Designing a minibinder against Vibrio KdgF

The site on KdgF, a pectin degradation protein from Vibrio, poses a problem of mixed chemistry. Its strands and loops offer a few aliphatic side chains among glycines, polar groups and charges of both signs, so a helical binder has to cover nonpolar surface without stranding the polar atoms beside it. The structures here are models, and every effect on binding is a prediction drawn from them, not a measurement.

Target sequence: MHKFFSADEHPWEQVSQGIKRKVVGFTDDLMAAHLCYDKGASGVIHRHEIHDQIVYVVSGRFEAIVDGERRELKAGDAFMVKKLLDHGTKALEQDSVLLDIFSPSREDLLS

Starting binder, 65 residues: SREEELEFFAANMREYLEEDRAYGVSREEARERGRRFVELMWQDDPELREEYLEVFEEILEEVFQ

The predicted pose of the binder on its target:
Amino acid sequence: MHKFFSADEHPWEQVSQGIKRKVVGFTDDLMAAHLCYDKGASGVIHRHEIHDQIVYVVSGRFEAIVDGERRELKAGDAFMVKKLLDHGTKALEQDSVLLDIFSPSREDLLS
Amino acid sequence: SREEELEFFAANMREYLEEDRAYGVSREEARERGRRFVELMWQDDPELREEYLEVFEEILEEVFQ
């Protein structure tokens, strides 16, 4: 298991239209990934996930919807989502980056 | 561009709705959730909001037919 993440050493993987991902690190109980968005790309995360999440804005700007409330977020801002709650995001700037932290780890992202 | 953003939305919403259907979410529940997302996300631009709602409804009917 590596102890460090060096962003320049990890390629992005396209996961949705206008959205790409890098896994930052993981344990059995915790995982984090960067998500980088094209401007205007939007994603919705449905409420049947079994994971709690913290989503932290690394850079750029996003509109975020959490449990029916919309907020504009910038670098340093974040939101929390308990499992089973809907949330969604839209990037307001090109190459806006989120850090998505969730527990437990998602095994489907580890291949 | 406006066209690219709508294409992102359409592709990603279709994937989301297909997952909803696979999980047994009803057409009515999927409509309510998706329309609420669009109404909130584009609340400040009524013309654009209506365009996104129209695209959403088309995709919803295609997925849940």

Initially, the binder's first helix runs past target Q17, A41 and V44, while its second helix and the following loop meet target I65, R70 and K90. All mutations are in the binder. Each mutant is built on and compared with the incumbent, the best design so far.

Mutant 1. F37W is disfavored by the calculation. In the second helix, F37 rests on target V44, I65 and G88. Tryptophan keeps these and adds G43, I45 and T89, but binder M41 loses target T89 and binder W42 loses target K90. The larger ring may win its contacts at its neighbors' expense.

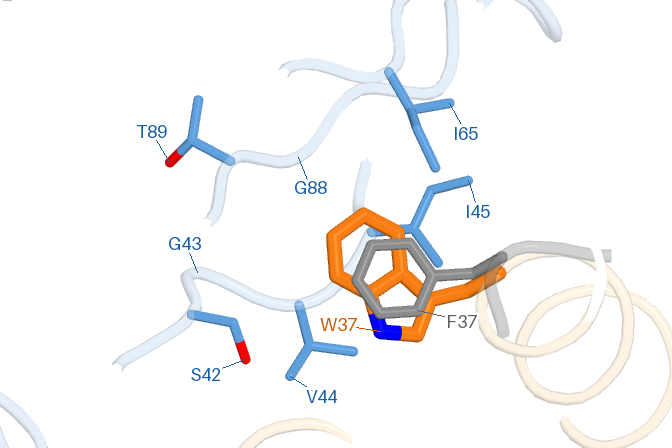
F37W near target V44, I45, I65 and T89, with the old side chain gray, the new one orange and target residues blue. Dashes in these pictures mark polar contacts in a single prediction; the description keeps to bonds found in a majority of the models.

Mutant 2. The calculation strongly disfavors Y23R/L40F/Q43R, finding no reliable pose. In the incumbent, Y23 lies against target H48, L40 against I65 and G68, and Q43 against R70. A rigid ring at 40 could crowd that surface, but the three changes cannot be separated.

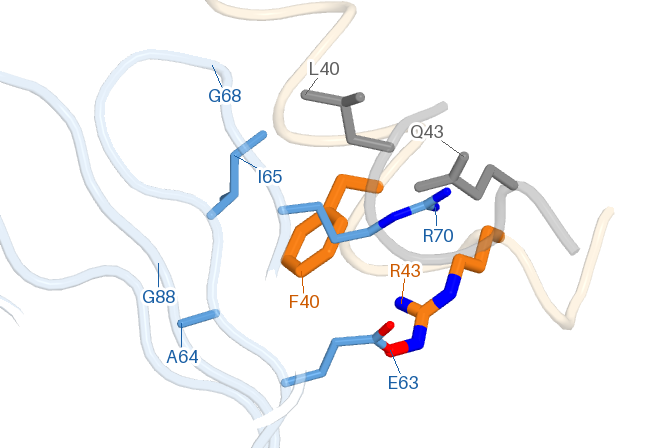
L40F and Q43R beside target I65, G68 and R70.

Mutant 3. F8M is favored and becomes the incumbent. The first-helix phenylalanine touches target Q17, G18, D38 and A41; methionine keeps only Q17 and A41, while binder F9 gains target V44. A flexible nonpolar chain may suit these loops better than a ring, perhaps letting the helix settle differently.

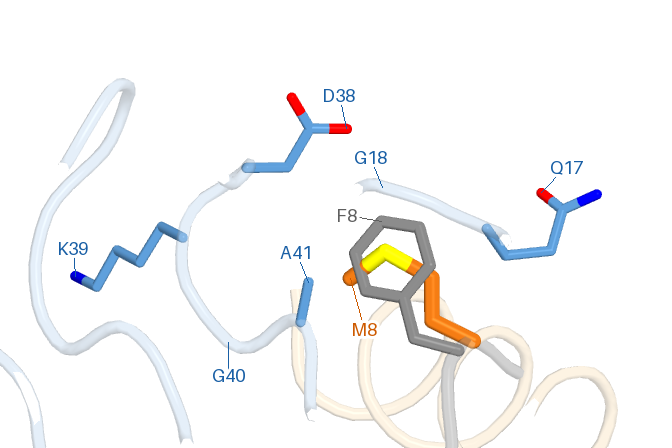
F8M among target Q17, G18, D38 and A41.

Mutant 4. M8H is heavily disfavored, and no trustworthy complex emerges. Histidine puts a rigid, polar ring where methionine meets target Q17 and A41. Since phenylalanine did hold a pose here, polarity is a likelier culprit than ring shape alone.

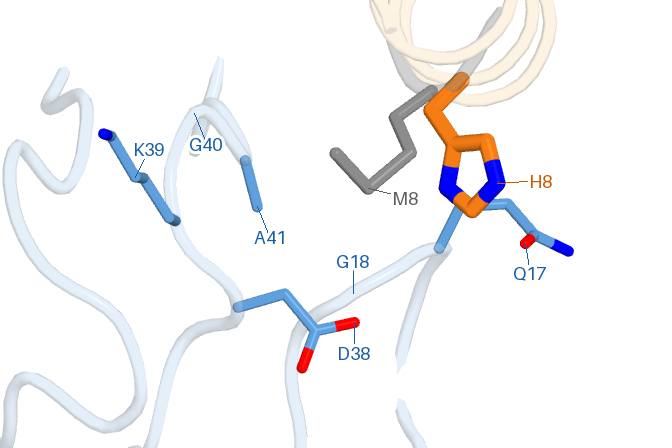
M8H, overlaid on the earlier design's pose, near target Q17 and A41.

Mutant 5. The calculation favors M13I/L40I, and both mutations are carried forward. In the first helix, I13 touches target V44 as methionine did. I40 retains target I65, G68 and the backbone hydrogen bond to R70, and now also packs against that arginine. Elsewhere, binder Y23 shifts from target E49 to H48, and binder F9 and F37 leave target V44. Compact, branched side chains may fit more snugly, though neither mutation can claim the gain alone.

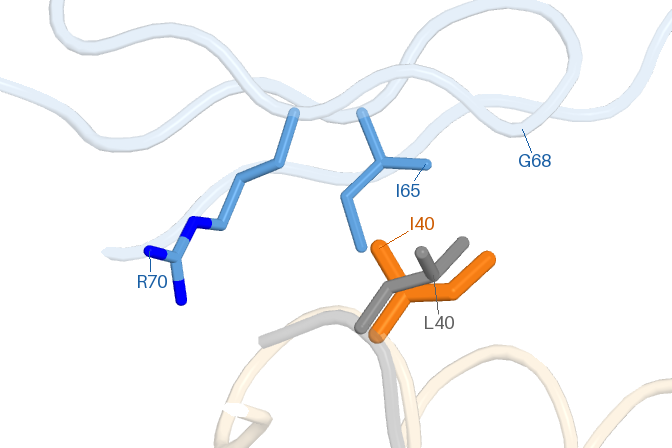
L40I against target I65, G68 and R70.

Mutant 6. E4R/Y16W/Q43R is favored too, making it the new incumbent. E4 had no stable partner, whereas R4 grazes target Q17 and D38, bringing positive charge toward a carboxylate. W16 stays on target V44 but gives up tyrosine's packing and backbone hydrogen bond with I45. R43 lies against target R70 despite their like charges. With binder I13, R33 and F37 also shedding contacts, the interface offers no clear explanation for the gain.

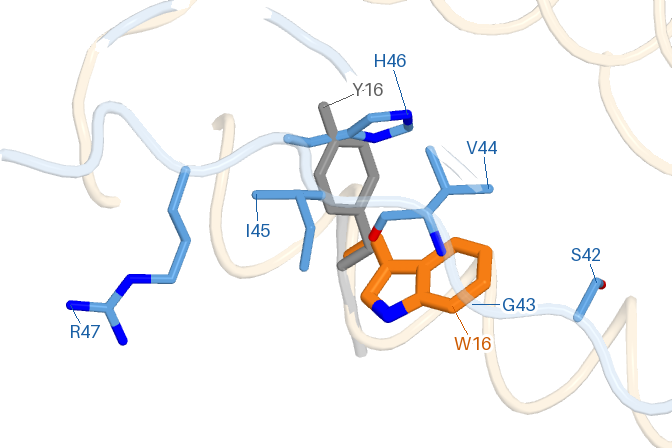
Y16W alongside target V44, I45 and H46.

Mutant 7. E15V/E19W is disfavored. In the first helix, E15 only brushes target V15 and S16, and valine makes no lasting contact. E19 forms a salt bridge with target R47, whereas tryptophan merely grazes H48. Binder R33 now packs against target R47, so trading an ion pair for a like-charged neighbor is a plausible cost.

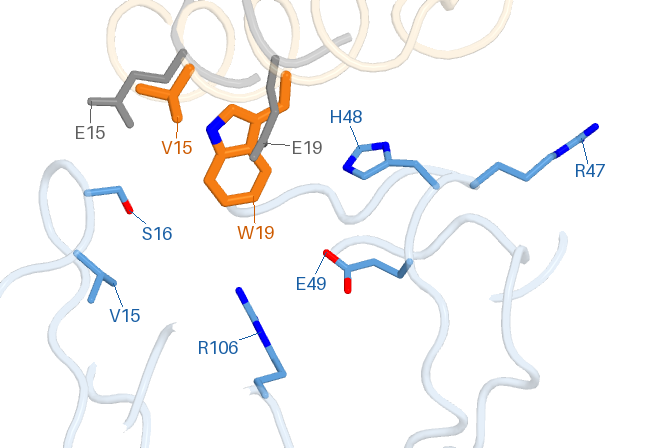
E15V and E19W near target V15, S16, R47 and H48.

Mutant 8. The calculation is essentially indifferent to E50A, and the incumbent stays. This position is in the third helix, where neither glutamate nor alanine makes steady contact with the target.

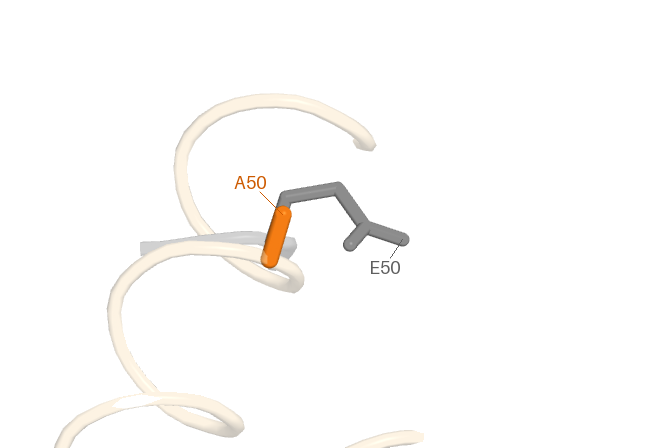
E50A, with no target residue close enough to be drawn.

Mutant 9. E5Y is strongly disfavored. Both side chains pack against target G40 from the start of the first helix, so the contacts do not explain the drop. Glutamate might help through longer-range attraction to target K39, but that is conjecture.

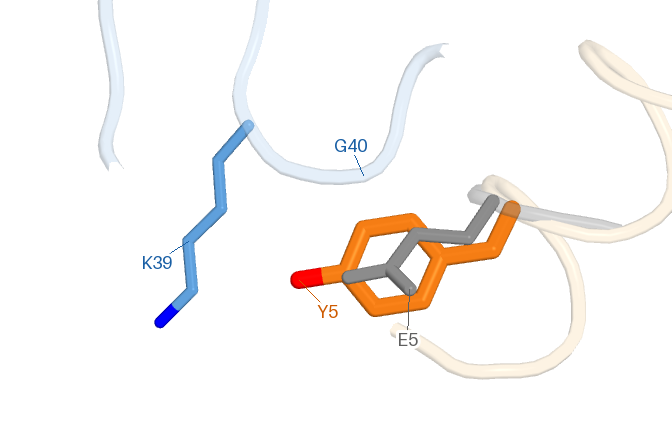
E5Y beside target K39 and G40.

Mutant 10. The calculation disfavors M41L by a wide margin. From the end of the second helix, methionine spans target E63, I65, T89 and K90. Leucine keeps I65, K90 and the backbone hydrogen bond to R70, but loses E63 and T89. Both residues are hydrophobic, which suggests that methionine's reach and unbranched shape are what matter.

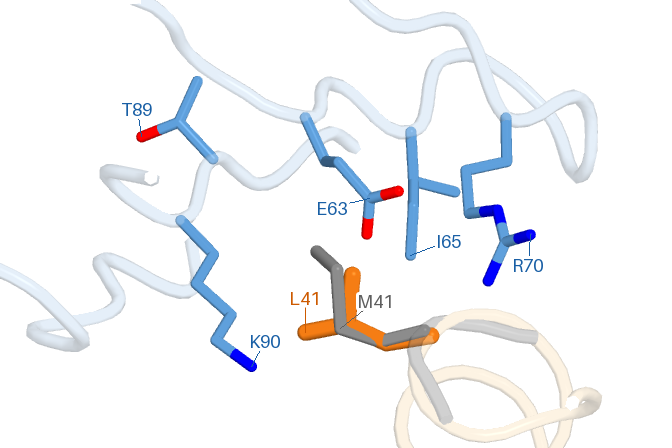
M41L among target E63, I65, R70, T89 and K90.

Mutant 11. M8L/I40Y is also sharply disfavored. Leucine meets target Q17 and A41 just as methionine does. Y40 holds target I65, G68 and the backbone hydrogen bond, but no longer packs against R70. Binder N12 also rearranges, losing its packing on target Q17 and gaining contacts with S16 and S42. Either branching at 8 or bulk at 40 could be disturbing the fit.

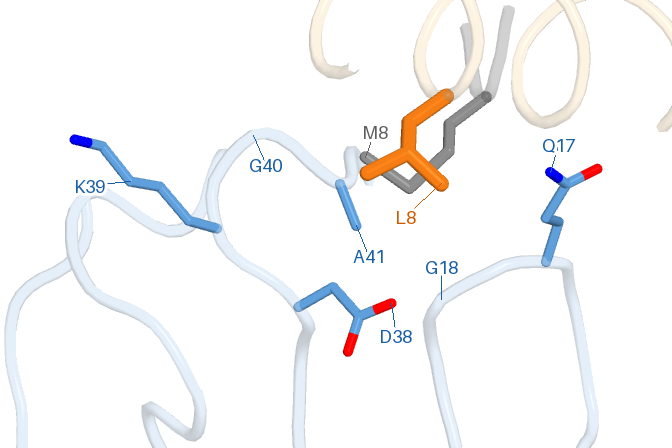
M8L near target Q17, D38 and A41.

Mutant 12. R4E/E29D/M41Y is strongly disfavored, leaving the binder without a dependable pose. It returns a negative charge to the vicinity of target D38, shortens a second-helix residue that has no steady partner in this model, and puts a broad ring where methionine fits between target E63, I65 and K90. Given the leucine result, position 41 is a reasonable suspect, though it is not isolated here.

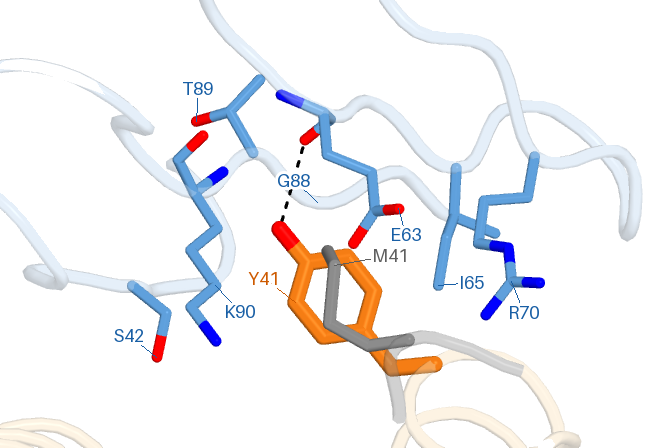
M41Y near target E63, I65, T89 and K90.

Mutant 13. The calculation disfavors R4Q/W16Y. Glutamine loses arginine's light touch on target Q17 and D38. Tyrosine keeps target V44, hydrogen bonds to its backbone and adds G43, yet the pair still falls behind. This suggests value in the charge at 4, the larger ring at 16, or both.

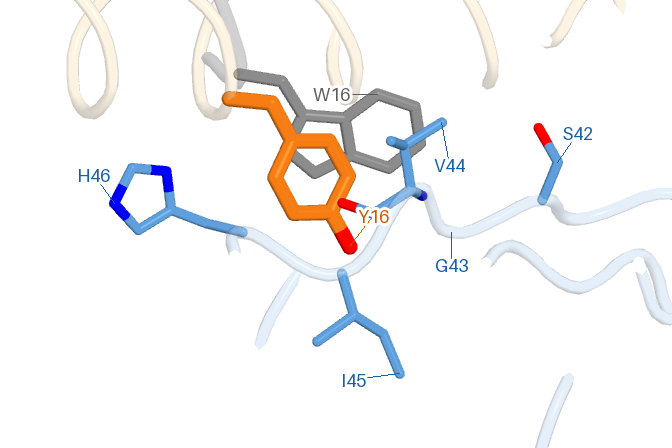
W16Y next to target G43, V44 and I45.

Mutant 14. M8K/R33F/R43K is heavily disfavored, with no credible placement on the target. It introduces charge at methionine's contact with target Q17 and A41, removes the salt bridge from R33 in the second helix to target D86, and swaps the cation beside target R70. The first two look more disruptive chemically, but their effects are confounded.

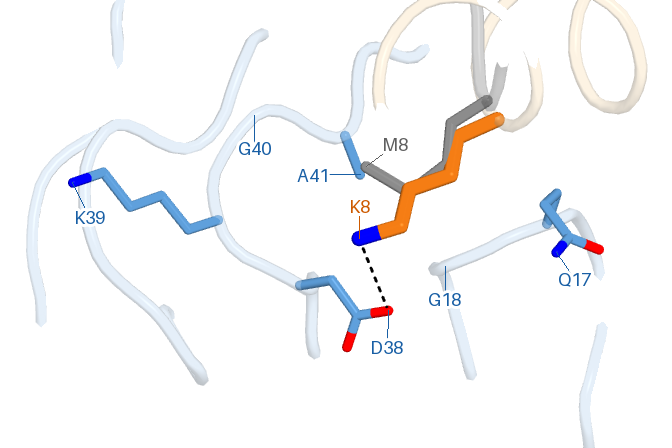
M8K near target Q17, D38 and A41.

Mutant 15. N12H/R36N/M41V is likewise strongly disfavored and yields no convincing pose. N12 hydrogen bonds to the backbone of target Q17, a geometry histidine may not reproduce. R36 only skims target G68, while valine at 41 is probably too short to cover methionine's patch. Positions 12 and 41 seem the likelier causes.

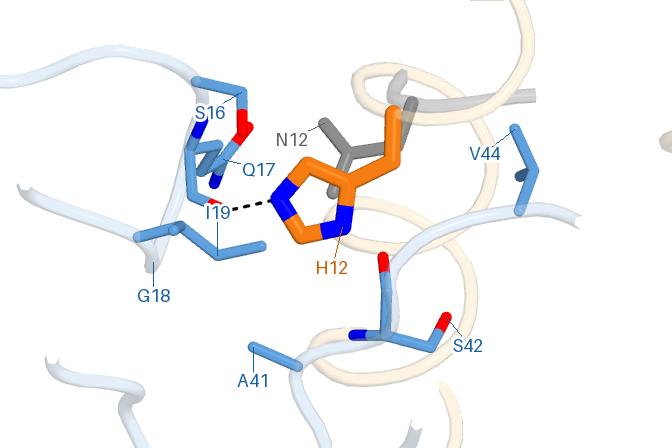
N12H near target S16, Q17 and S42.

Mutant 16. E15Q/D20E/Y23K is favored by the calculation and replaces the incumbent. Q15 turns a glancing contact into a hydrogen bond with the backbone of target V15; its amide can donate to a carbonyl, which a carboxylate cannot. Further along the first helix, E20 loses aspartate's hydrogen bond to target H46, and K23 loses tyrosine's packing and hydrogen bond with H48. Meanwhile binder W16 and F37 gain target I45, with W16 also bonding to its backbone. Releasing the edge of the site may let its center seat better, although the credit belongs to the set.

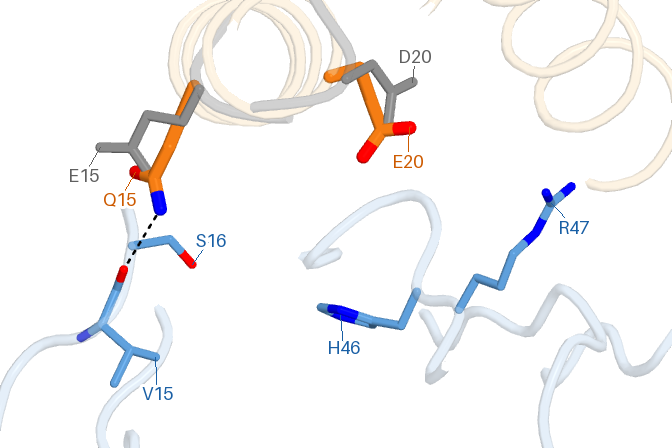
E15Q and D20E near target V15, S16, H46 and R47.

Mutant 17. The calculation strongly disfavors R4F/M8Q/F37P and cannot place it with confidence. The mutations remove the salt bridge that R4 now makes with target D38, make position 8 polar, and strip the ring from target V44, I45 and I65. Proline is also likely to distort the second helix.

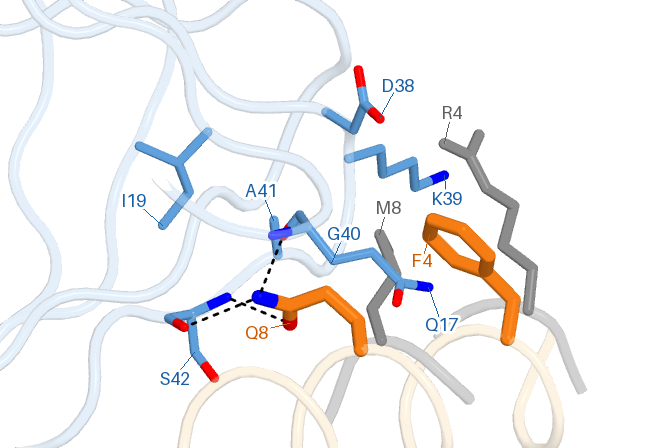
R4F and M8Q near target Q17, D38 and A41.

The best design overall is mutant 16, which carries E4R/F8M/M13I/E15Q/Y16W/D20E/Y23K/L40I/Q43R. The calculation favors it strongly over the starting binder and predicts its interface with confidence.

Final sequence: SRERELEMFAANIRQWLEEERAKGVSREEARERGRRFVEIMWRDDPELREEYLEVFEEILEEVFQ

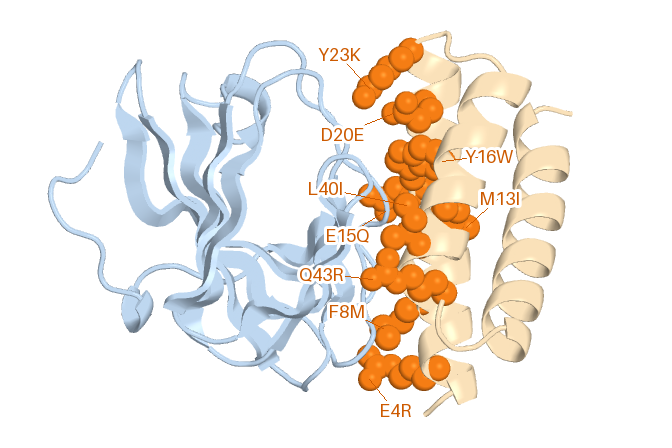
The final complex, with the target pale blue, the binder pale orange and side chains that differ from the start as orange spheres.

For this target, the predictions favor closely fitted nonpolar side chains at the center of the interface. The best evidence, from single mutations, is for methionine at binder position 8 against target Q17 and A41, methionine at 41 across E63, I65 and K90, and phenylalanine rather than tryptophan at 37 over V44, I45 and I65. Isoleucines at 13 and 40 and tryptophan at 16 complete the packing, though they are supported only in combination.

Around this core, the favored model uses binder N12, Q15 and W16 to hydrogen bond to the target's backbone. It pairs binder R4 with target D38, E29 with R47, R33 with D86, and D44 with R70. Keeping glutamate at binder positions 5 and 19 is also prudent, while position 50 tolerates alanine. The predictions argue against polar residues at 8, branching or rings at 41, tyrosine at 5 and, less certainly, aromatics at 40. Above all, avoid adding bulk simply to touch more of the target, since shape and matched polarity appear to count for more.